# Mutating a minibinder against a DUF6314 protein

A methionine juts from a β-strand of the DUF6314 domain-containing protein from Roseobacteraceae, offering a flexible, oily side chain to a binding partner. Tyrosines, other hydrophobic residues and several charged groups make up much of the surrounding site. Here, an 83-residue minibinder against that site was changed one mutation at a time. All structures and binding effects were computed, and would take experiments to confirm.

Target sequence: MHIRLDQFEGEWQLDRIIEDRRNDAEGRLTGVARFERAGPLELHYAEEGELVYGQQPAMIATRRYIWRGFDGEHADKIAVEFEDGRPFHVIALDRLMPDDNHQCDPDFYHVSYDFTRWPEWEAIWRVVGPSKDYRMISRYTRP

Starting binder: GEVELPVLDANGKEVILRFSTALFLFLIDQGFPTYMEIGDFEIWMKPEKIDGKDYLFIEVFNRKTKKSEYFVFDAETETVEAL

Predicted structure:
């Protein structure tokens, strides 16, 4: 199985579980993620959902990234960027379970992707720093 | 910990909106602009980084009076200040 950038385009249902180990709290987000095409090698990711965190009132949360593809010998990679274009991490599409790290001093972010059940897929985040310690699982399915 | 946002209701009475510090720090870390409604209040929160420091900017809009009160949460001190 060989997943390409184009196969992410469109709408996904998003279910996220949040485990905040520093504060012994749980959260959930349910909503929609959308990849909108902005060019032949560029998708704009946007998510919007209802976030419940611990005992707090439910809220609407949004988040945006850029997913950038490549031509040529790096065509099996996606560069994930923050909304302002700064690099975040890379997804290696030549593997069904790629992972990467992002150091944002003093914090450390690790992400792994699981594409083994495509078109269902998930991203698993682990974040550790002096004031944070949490894990998130985001699951994506087609509507 | 908790963060308290004292605001005025439509009758001019003080109402204290309470949120966990952990939620605010989580929203800052995720870059989560958020929106919620509590009674007559609409609450908008936007994480911002200014001069390398992380903040959560908060607008509390009263739908009856059409007035807003503004706050900033400082991630370093974990305190809130009215603007």
């Amino acid at each position: 199985m060989h997943i390409r950038l184009d196969q992410f385009e469109g709408e996904w249902q998003l279910d996220r579980i949040i485990e905040d180990r520093r504060n012994d709290a749980e959260g959930r987000l349910t909503g929609v993620a959308r990849f909108e095409r902005a060019g032949p090698l560029e998708l704009h990711y946007a998510e919007e959902g209802e976030l419940v965190y611990g005992q707090q009132p439910a809220m609407i949360a949004t988040r945006r990234y850029i997913w950038r593809g490549f031509d040529g010998e790096h065509a099996d990679k996606i560069a994930v960027e923050f909304e302002d274009g700064r690099p975040f991490h890379v997804i290696a599409l030549d593997r069904l379970m790629p992972d990467d790290n992002h150091q944002c001093d003093p914090d450390f972010y690790h992400v792994s992707y699981d594409f083994t059940r495509w078109p269902e897929w998930e991203a698993i985040w682990r974040v550790v720093g002096p004031s944070k310690d949490y894990r998130m699982i985001s699951r994506y399915t087609r509507p | 910990g908790e963060v308290e946002l004292p605001v005025l209701d439509a009758n001019g009475k003080e109402v204290i909106l309470r949120f966990s510090t952990a939620l605010f720090l989580f929203l800052i870390d995720q870059g989560f602009p958020t929106y919620m409604e509590i009674g007559d209040f609409e609450i908008w929160m936007k994480p911002e980084k200014i001069d390398g420091k992380d903040y959560l900017f908060i607008e509390v809009f009263n739908r009856k009076t059409k007035k807003s009160e503004y706050f900033v949460f400082d991630a370093e001190t974990e305190t809130v200040e009215a603007l």

In the starting model, the binder's first helix lay across the target's sheet, with L23 and L27 against that methionine, target M59. The binder's third strand ran alongside target I60 and T62, joined to them by backbone hydrogen bonds.

## Design 1: D74S

D74S, in the binder's sixth strand, left predicted affinity about the same. Neither aspartate nor serine made steady contact with the target, so the lost charge probably mattered little to the interface. The mutation was not kept.

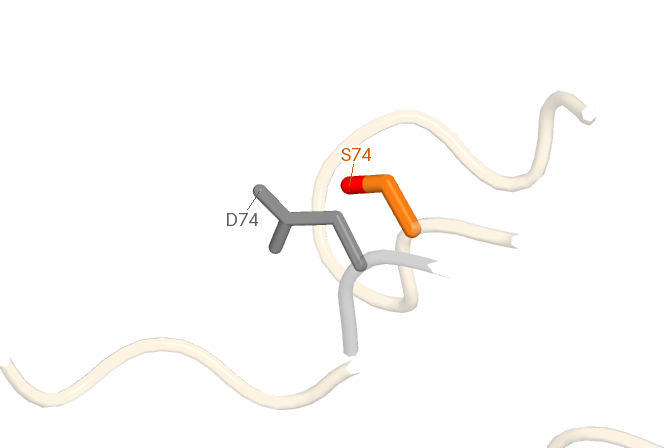
D74S, with the old side chain in gray and the new in orange; target residues, blue in these close-ups, are too distant to appear here. Dashes in these pictures mark polar contacts in a single prediction; the description keeps to bonds found in a majority of the models.

## Design 2: E81S

E81S was predicted to be harmless, but brought no gain. This position in the binder's seventh strand had no lasting contact with the target as either glutamate or serine, and the starting sequence stayed in place.

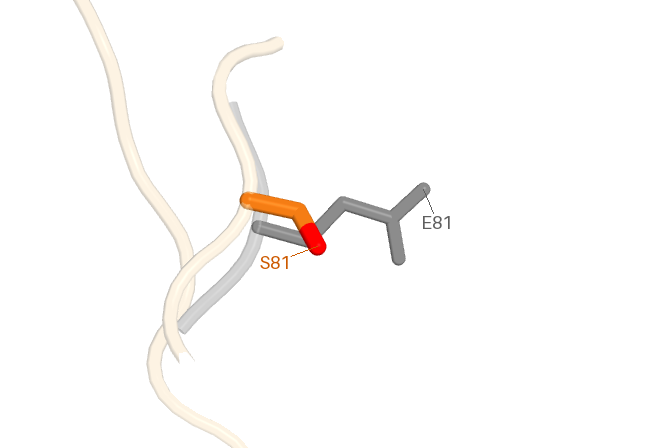
E81S, with no target residue near enough to show.

## Design 3: D29N

With D29N, in the binder's first helix, the modelled interaction got weaker. Asparagine rested against target K132 as aspartate had. Elsewhere, binder F26 picked up target L51, while binder S20 lost its backbone hydrogen bond to target Q56. Removing a negative charge beside a lysine is an obvious suspect, but these contacts did not establish the cause.

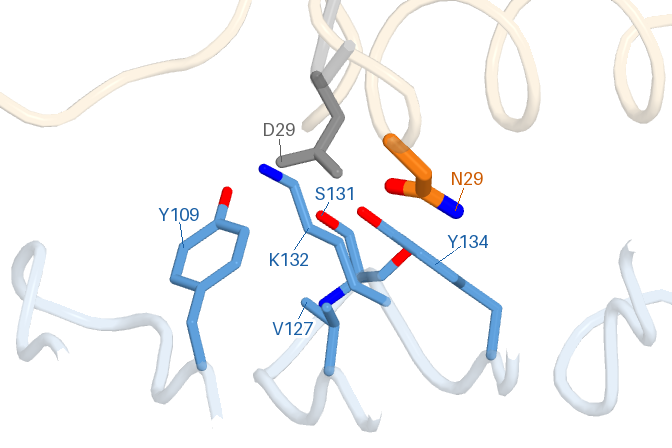
D29N near target Y109, K132 and Y134.

## Design 4: L25Q

L25Q made little difference to predicted affinity. Although it belongs to the binder's first helix, this position engaged the target with neither leucine nor the more polar glutamine. Binder F26 gained contact with target L51, and binder F32 with target L29 and T62, without a net benefit.

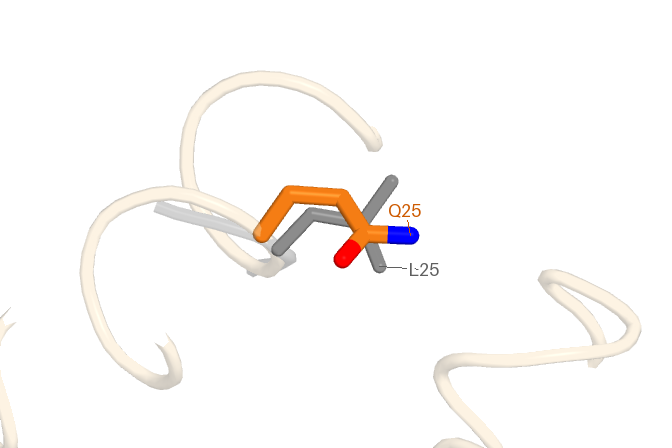
L25Q, with no target residue within drawing distance.

## Design 5: L23I

Predicted affinity decreased with L23I, also in the first helix. Isoleucine touched the same target residues as leucine, Y53, Q56 and M59, and binder M36 even gained target P57, so the contacts alone did not explain the drop. Isoleucine branches closer to the backbone, which may suit both the helix and this patch less well.

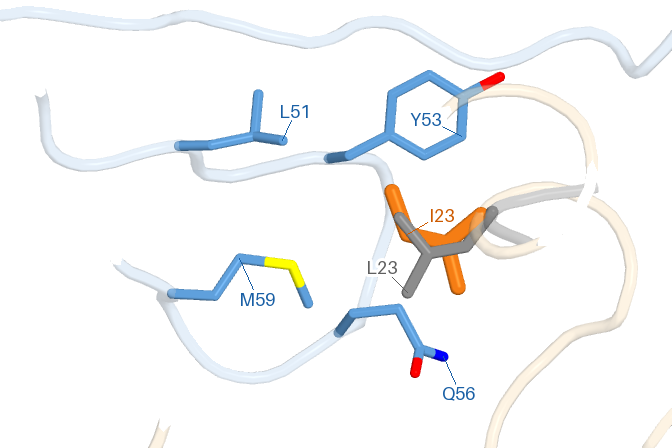
L23I among target L51, Y53, Q56 and M59.

## Design 6: M36D

The modelled interface deteriorated sharply with M36D, in the binder's third strand. Both side chains lay against target M59, but aspartate put a charge where there had been a hydrophobic partner, probably at a high cost in shed water. Binder L27 also lost touch with target M59, and the bond from binder S20 to target Q56 disappeared. The starting binder remained the best design so far.

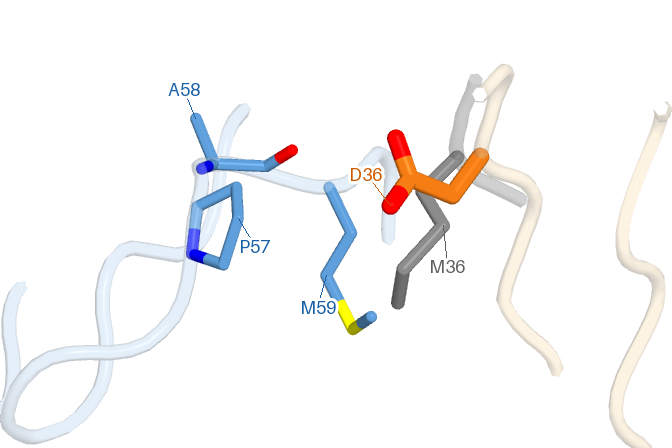
M36D beside target P57, A58 and M59.

## Design 7: F32W

Predicted affinity increased greatly with F32W, in the loop between the binder's first helix and third strand. Phenylalanine had nestled against target L51, A61 and R63. Tryptophan kept those partners, reached target R16, I18 and L29, and formed a hydrogen bond to target E47.

The chemistry suggests why. Tryptophan's larger ring system can cover more nonpolar surface, including the stems of arginines, and its ring NH offers a hydrogen bond donor that phenylalanine lacks. F32W was carried forward.

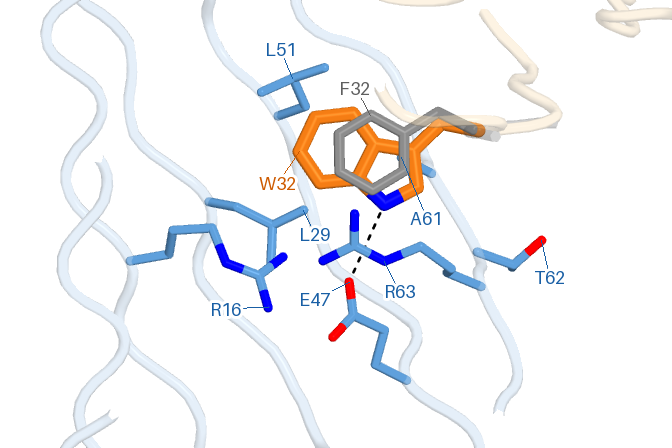
F32W surrounded by target R16, L29, E47, L51, A61 and R63.

## Design 8: P33D

The modelled interface improved with P33D, next door in the third strand. Proline and aspartate both made a backbone hydrogen bond with target T62, while binder W32 exchanged its contact with target I18 for one with T62.

The new side chain found no partner of its own. A plausible inference is that removing proline's rigid ring let the strand and adjoining loop settle more comfortably. F32W+P33D became the best design so far.

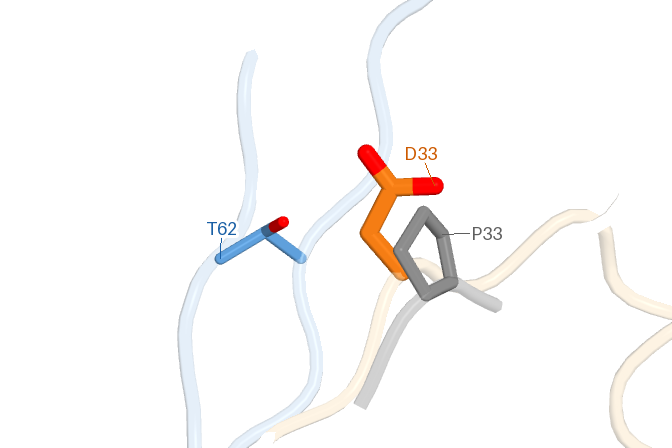
P33D alongside target T62.

## Design 9: D33S

D33S left the modelled interaction about as strong as in F32W+P33D. Serine preserved the backbone bond with target T62, and binder W32 regained target I18. Since a neutral residue served equally well, the earlier gain probably owed more to losing proline than to adding charge. Aspartate was retained.

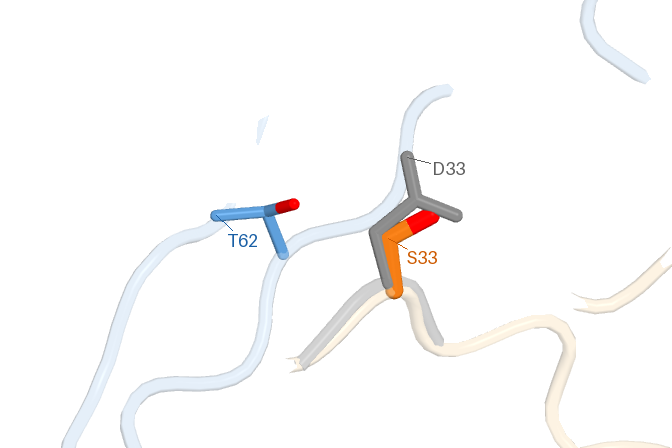
D33S next to target T62.

## Design 10: W32R

W32R was predicted to be very harmful. Arginine in the binder's loop formed a salt bridge with target E47, but gave up tryptophan's packing against target R16, L29 and L51, and brought positive charge close to target R16 and R63.

Binder G31 gained a backbone hydrogen bond to target R63, yet binder Q30 lost the bonds it had made to that residue in the best design so far, and binder S20 lost its bond to target Q56. Repulsion and lost packing apparently outweighed the salt bridge.

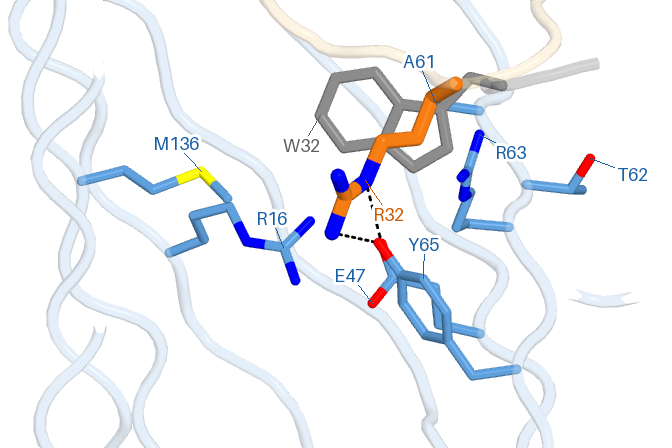
W32R with target R16, E47, A61, T62 and R63.

## Design 11: D33N

Predicted affinity held steady with D33N. Asparagine maintained the strand pairing with target T62, just as aspartate and serine had. That fitted a position working mainly through its backbone, and the best design so far was unchanged.

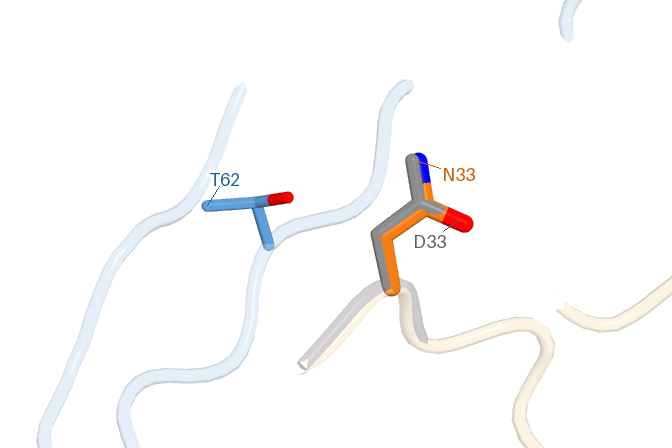
D33N opposite target T62.

## Design 12: W32E

The modelled interaction got weaker with W32E. Glutamate made a salt bridge with target R16 and still touched A61 and R63, but sat near the like charge of target E47 and no longer reached L29 or L51. Binder Q30 also lost its backbone bond to target R63.

Because this pocket holds both signs of charge, either charged replacement met a repulsive neighbor along with its partner. Tryptophan, which stayed, seemed to fit by being broad, neutral and able to donate a hydrogen bond.

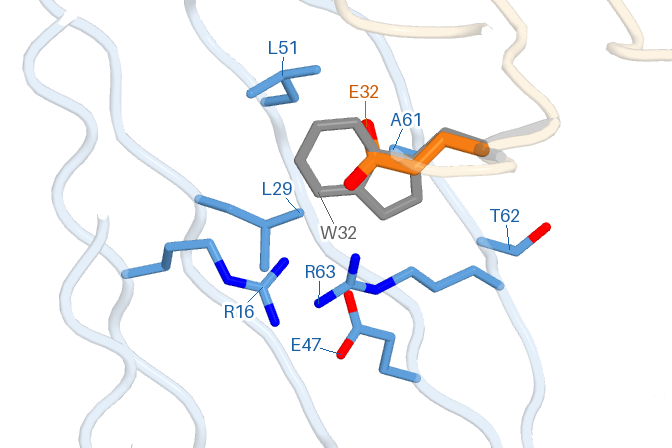
W32E amid target R16, L29, E47, L51 and R63.

## Design 13: D29E

D29E was predicted to be harmless. In the best design so far, binder D29 made a salt bridge with target K132 and hydrogen bonds to target Y109 and Y134, a richer network than at the start. Glutamate reproduced all of it, suggesting room for a longer side chain, but offered no advantage and was not adopted.

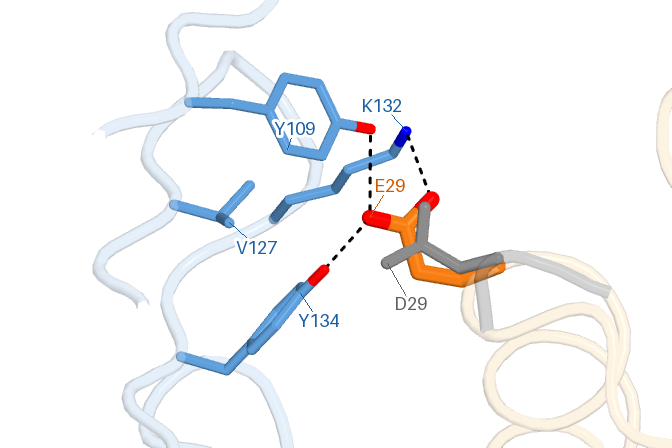
D29E facing target Y109, K132 and Y134.

## Design 14: I38E

I38E, farther along the binder's third strand, had no clear effect on predicted affinity. Isoleucine had only grazed target P57, and glutamate made no stable contact. Target M59 lost binder L27 but gained binder F19 and M45. A charge was probably easier to accommodate at this fringe than at position 36, directly against the methionine.

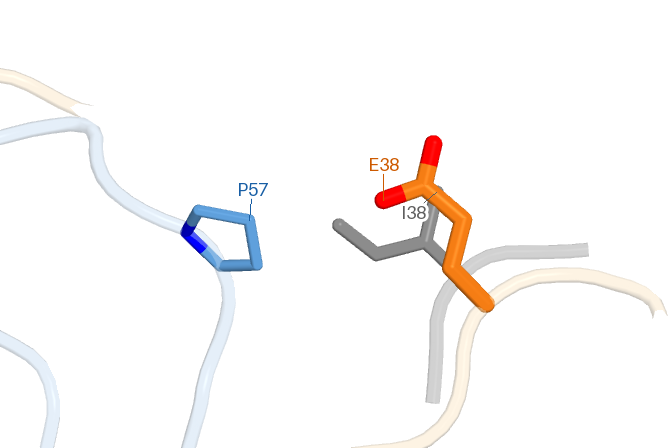
I38E near target P57.

## Design 15: F19Y

The modelled interface was about as good with F19Y, in the binder's second strand. Phenylalanine had brushed target Q56 and P57. Tyrosine settled more firmly against P57, but binder M36 lost its own contact with that proline, so the changes may have cancelled out.

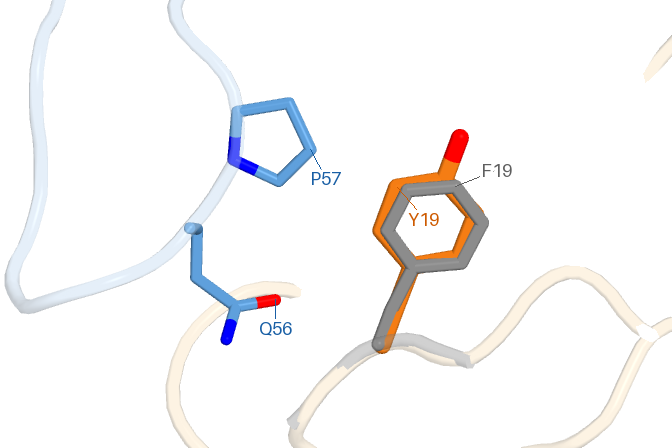
F19Y beside target Q56 and P57.

## Design 16: Y35Q

With Y35Q, predicted affinity stayed roughly level. Tyrosine and glutamine both paired with target I60 through the backbone of the binder's third strand. Such a bond needs no aromatic ring, which likely explains why so different a side chain was tolerated.

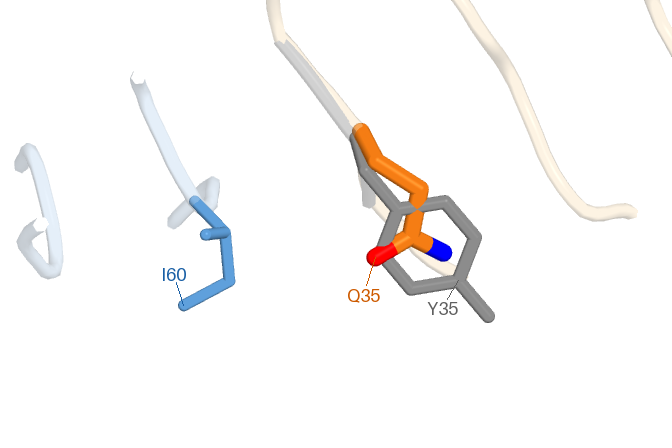
Y35Q alongside target I60.

## Design 17: Q30M

Q30M, in the first helix, was predicted to be harmful. Glutamine's side chain had formed hydrogen bonds to target R63 and Y134 while touching target M136. Methionine kept the backbone bond to R63 and lay against Y134 and M136, but could not replace the amide's bonds. Binder F26 also lost contact with target Y134. Nonpolar packing appeared to be a poor substitute at this spot, and glutamine stayed.

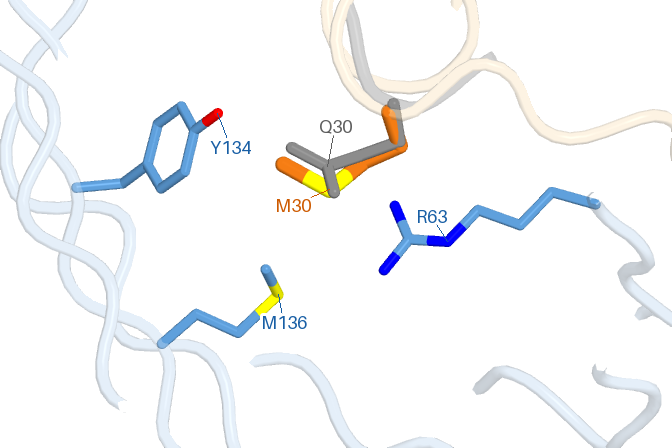
Q30M among target R63, Y134 and M136.

## Design 18: D29Y

D29Y left predicted affinity essentially unchanged and was not kept. Tyrosine leaned on target K132, giving up the salt bridge and the hydrogen bonds to target Y109 and Y134, while binder W32 regained target I18.

The charged network therefore seemed dispensable. The contacts did not explain why tyrosine was tolerated when asparagine had been predicted to be harmful, although D29N was tested before F32W+P33D was in place.

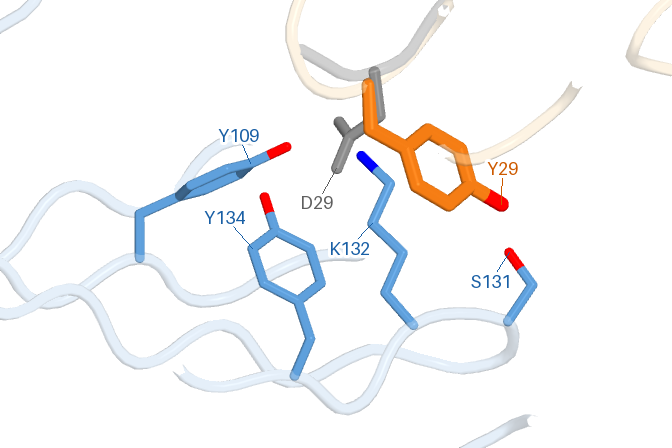
D29Y with target Y109, S131, K132 and Y134.

## The final design: F32W+P33D

The best design overall carried F32W+P33D. Its interface was modelled with confidence, and its predicted affinity was far higher than that of the starting binder.

Final binder: GEVELPVLDANGKEVILRFSTALFLFLIDQGWDTYMEIGDFEIWMKPEKIDGKDYLFIEVFNRKTKKSEYFVFDAETETVEAL

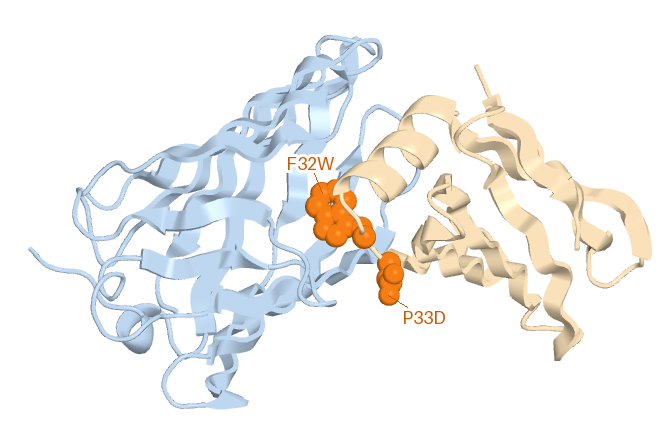
The final complex, with the target in pale blue, the binder in pale orange and the F32W+P33D side chains as orange spheres.

## What this target wants from a binder

Above all, the predictions favor tryptophan at binder position 32, where it can cover target L29, L51 and A61, lie against R16 and R63, and donate a hydrogen bond to E47. They disfavor either charge in this mixed pocket, even when a salt bridge forms.

Around target M59, the models favor hydrophobic cover, supplied here by binder L23, L27 and M36, with binder F26 on nearby target I18 and Y53. Aspartate at position 36 is the clearest thing to avoid there. Shape seems to count as well, since leucine was preferred to isoleucine at 23.

Along target I60 and T62, the predictions favor backbone pairing through binder positions 35 and 33. Side chains are more negotiable: tyrosine or glutamine served at 35, and aspartate, serine or asparagine at 33, where proline is best avoided.

Finally, they favor glutamine at binder position 30, bridging target R63 and Y134 with hydrogen bonds. Neighboring position 29 accepted aspartate, glutamate or tyrosine, though asparagine fared worse in the starting binder. Mutations at the fringe or away from the interface brought no predicted gain.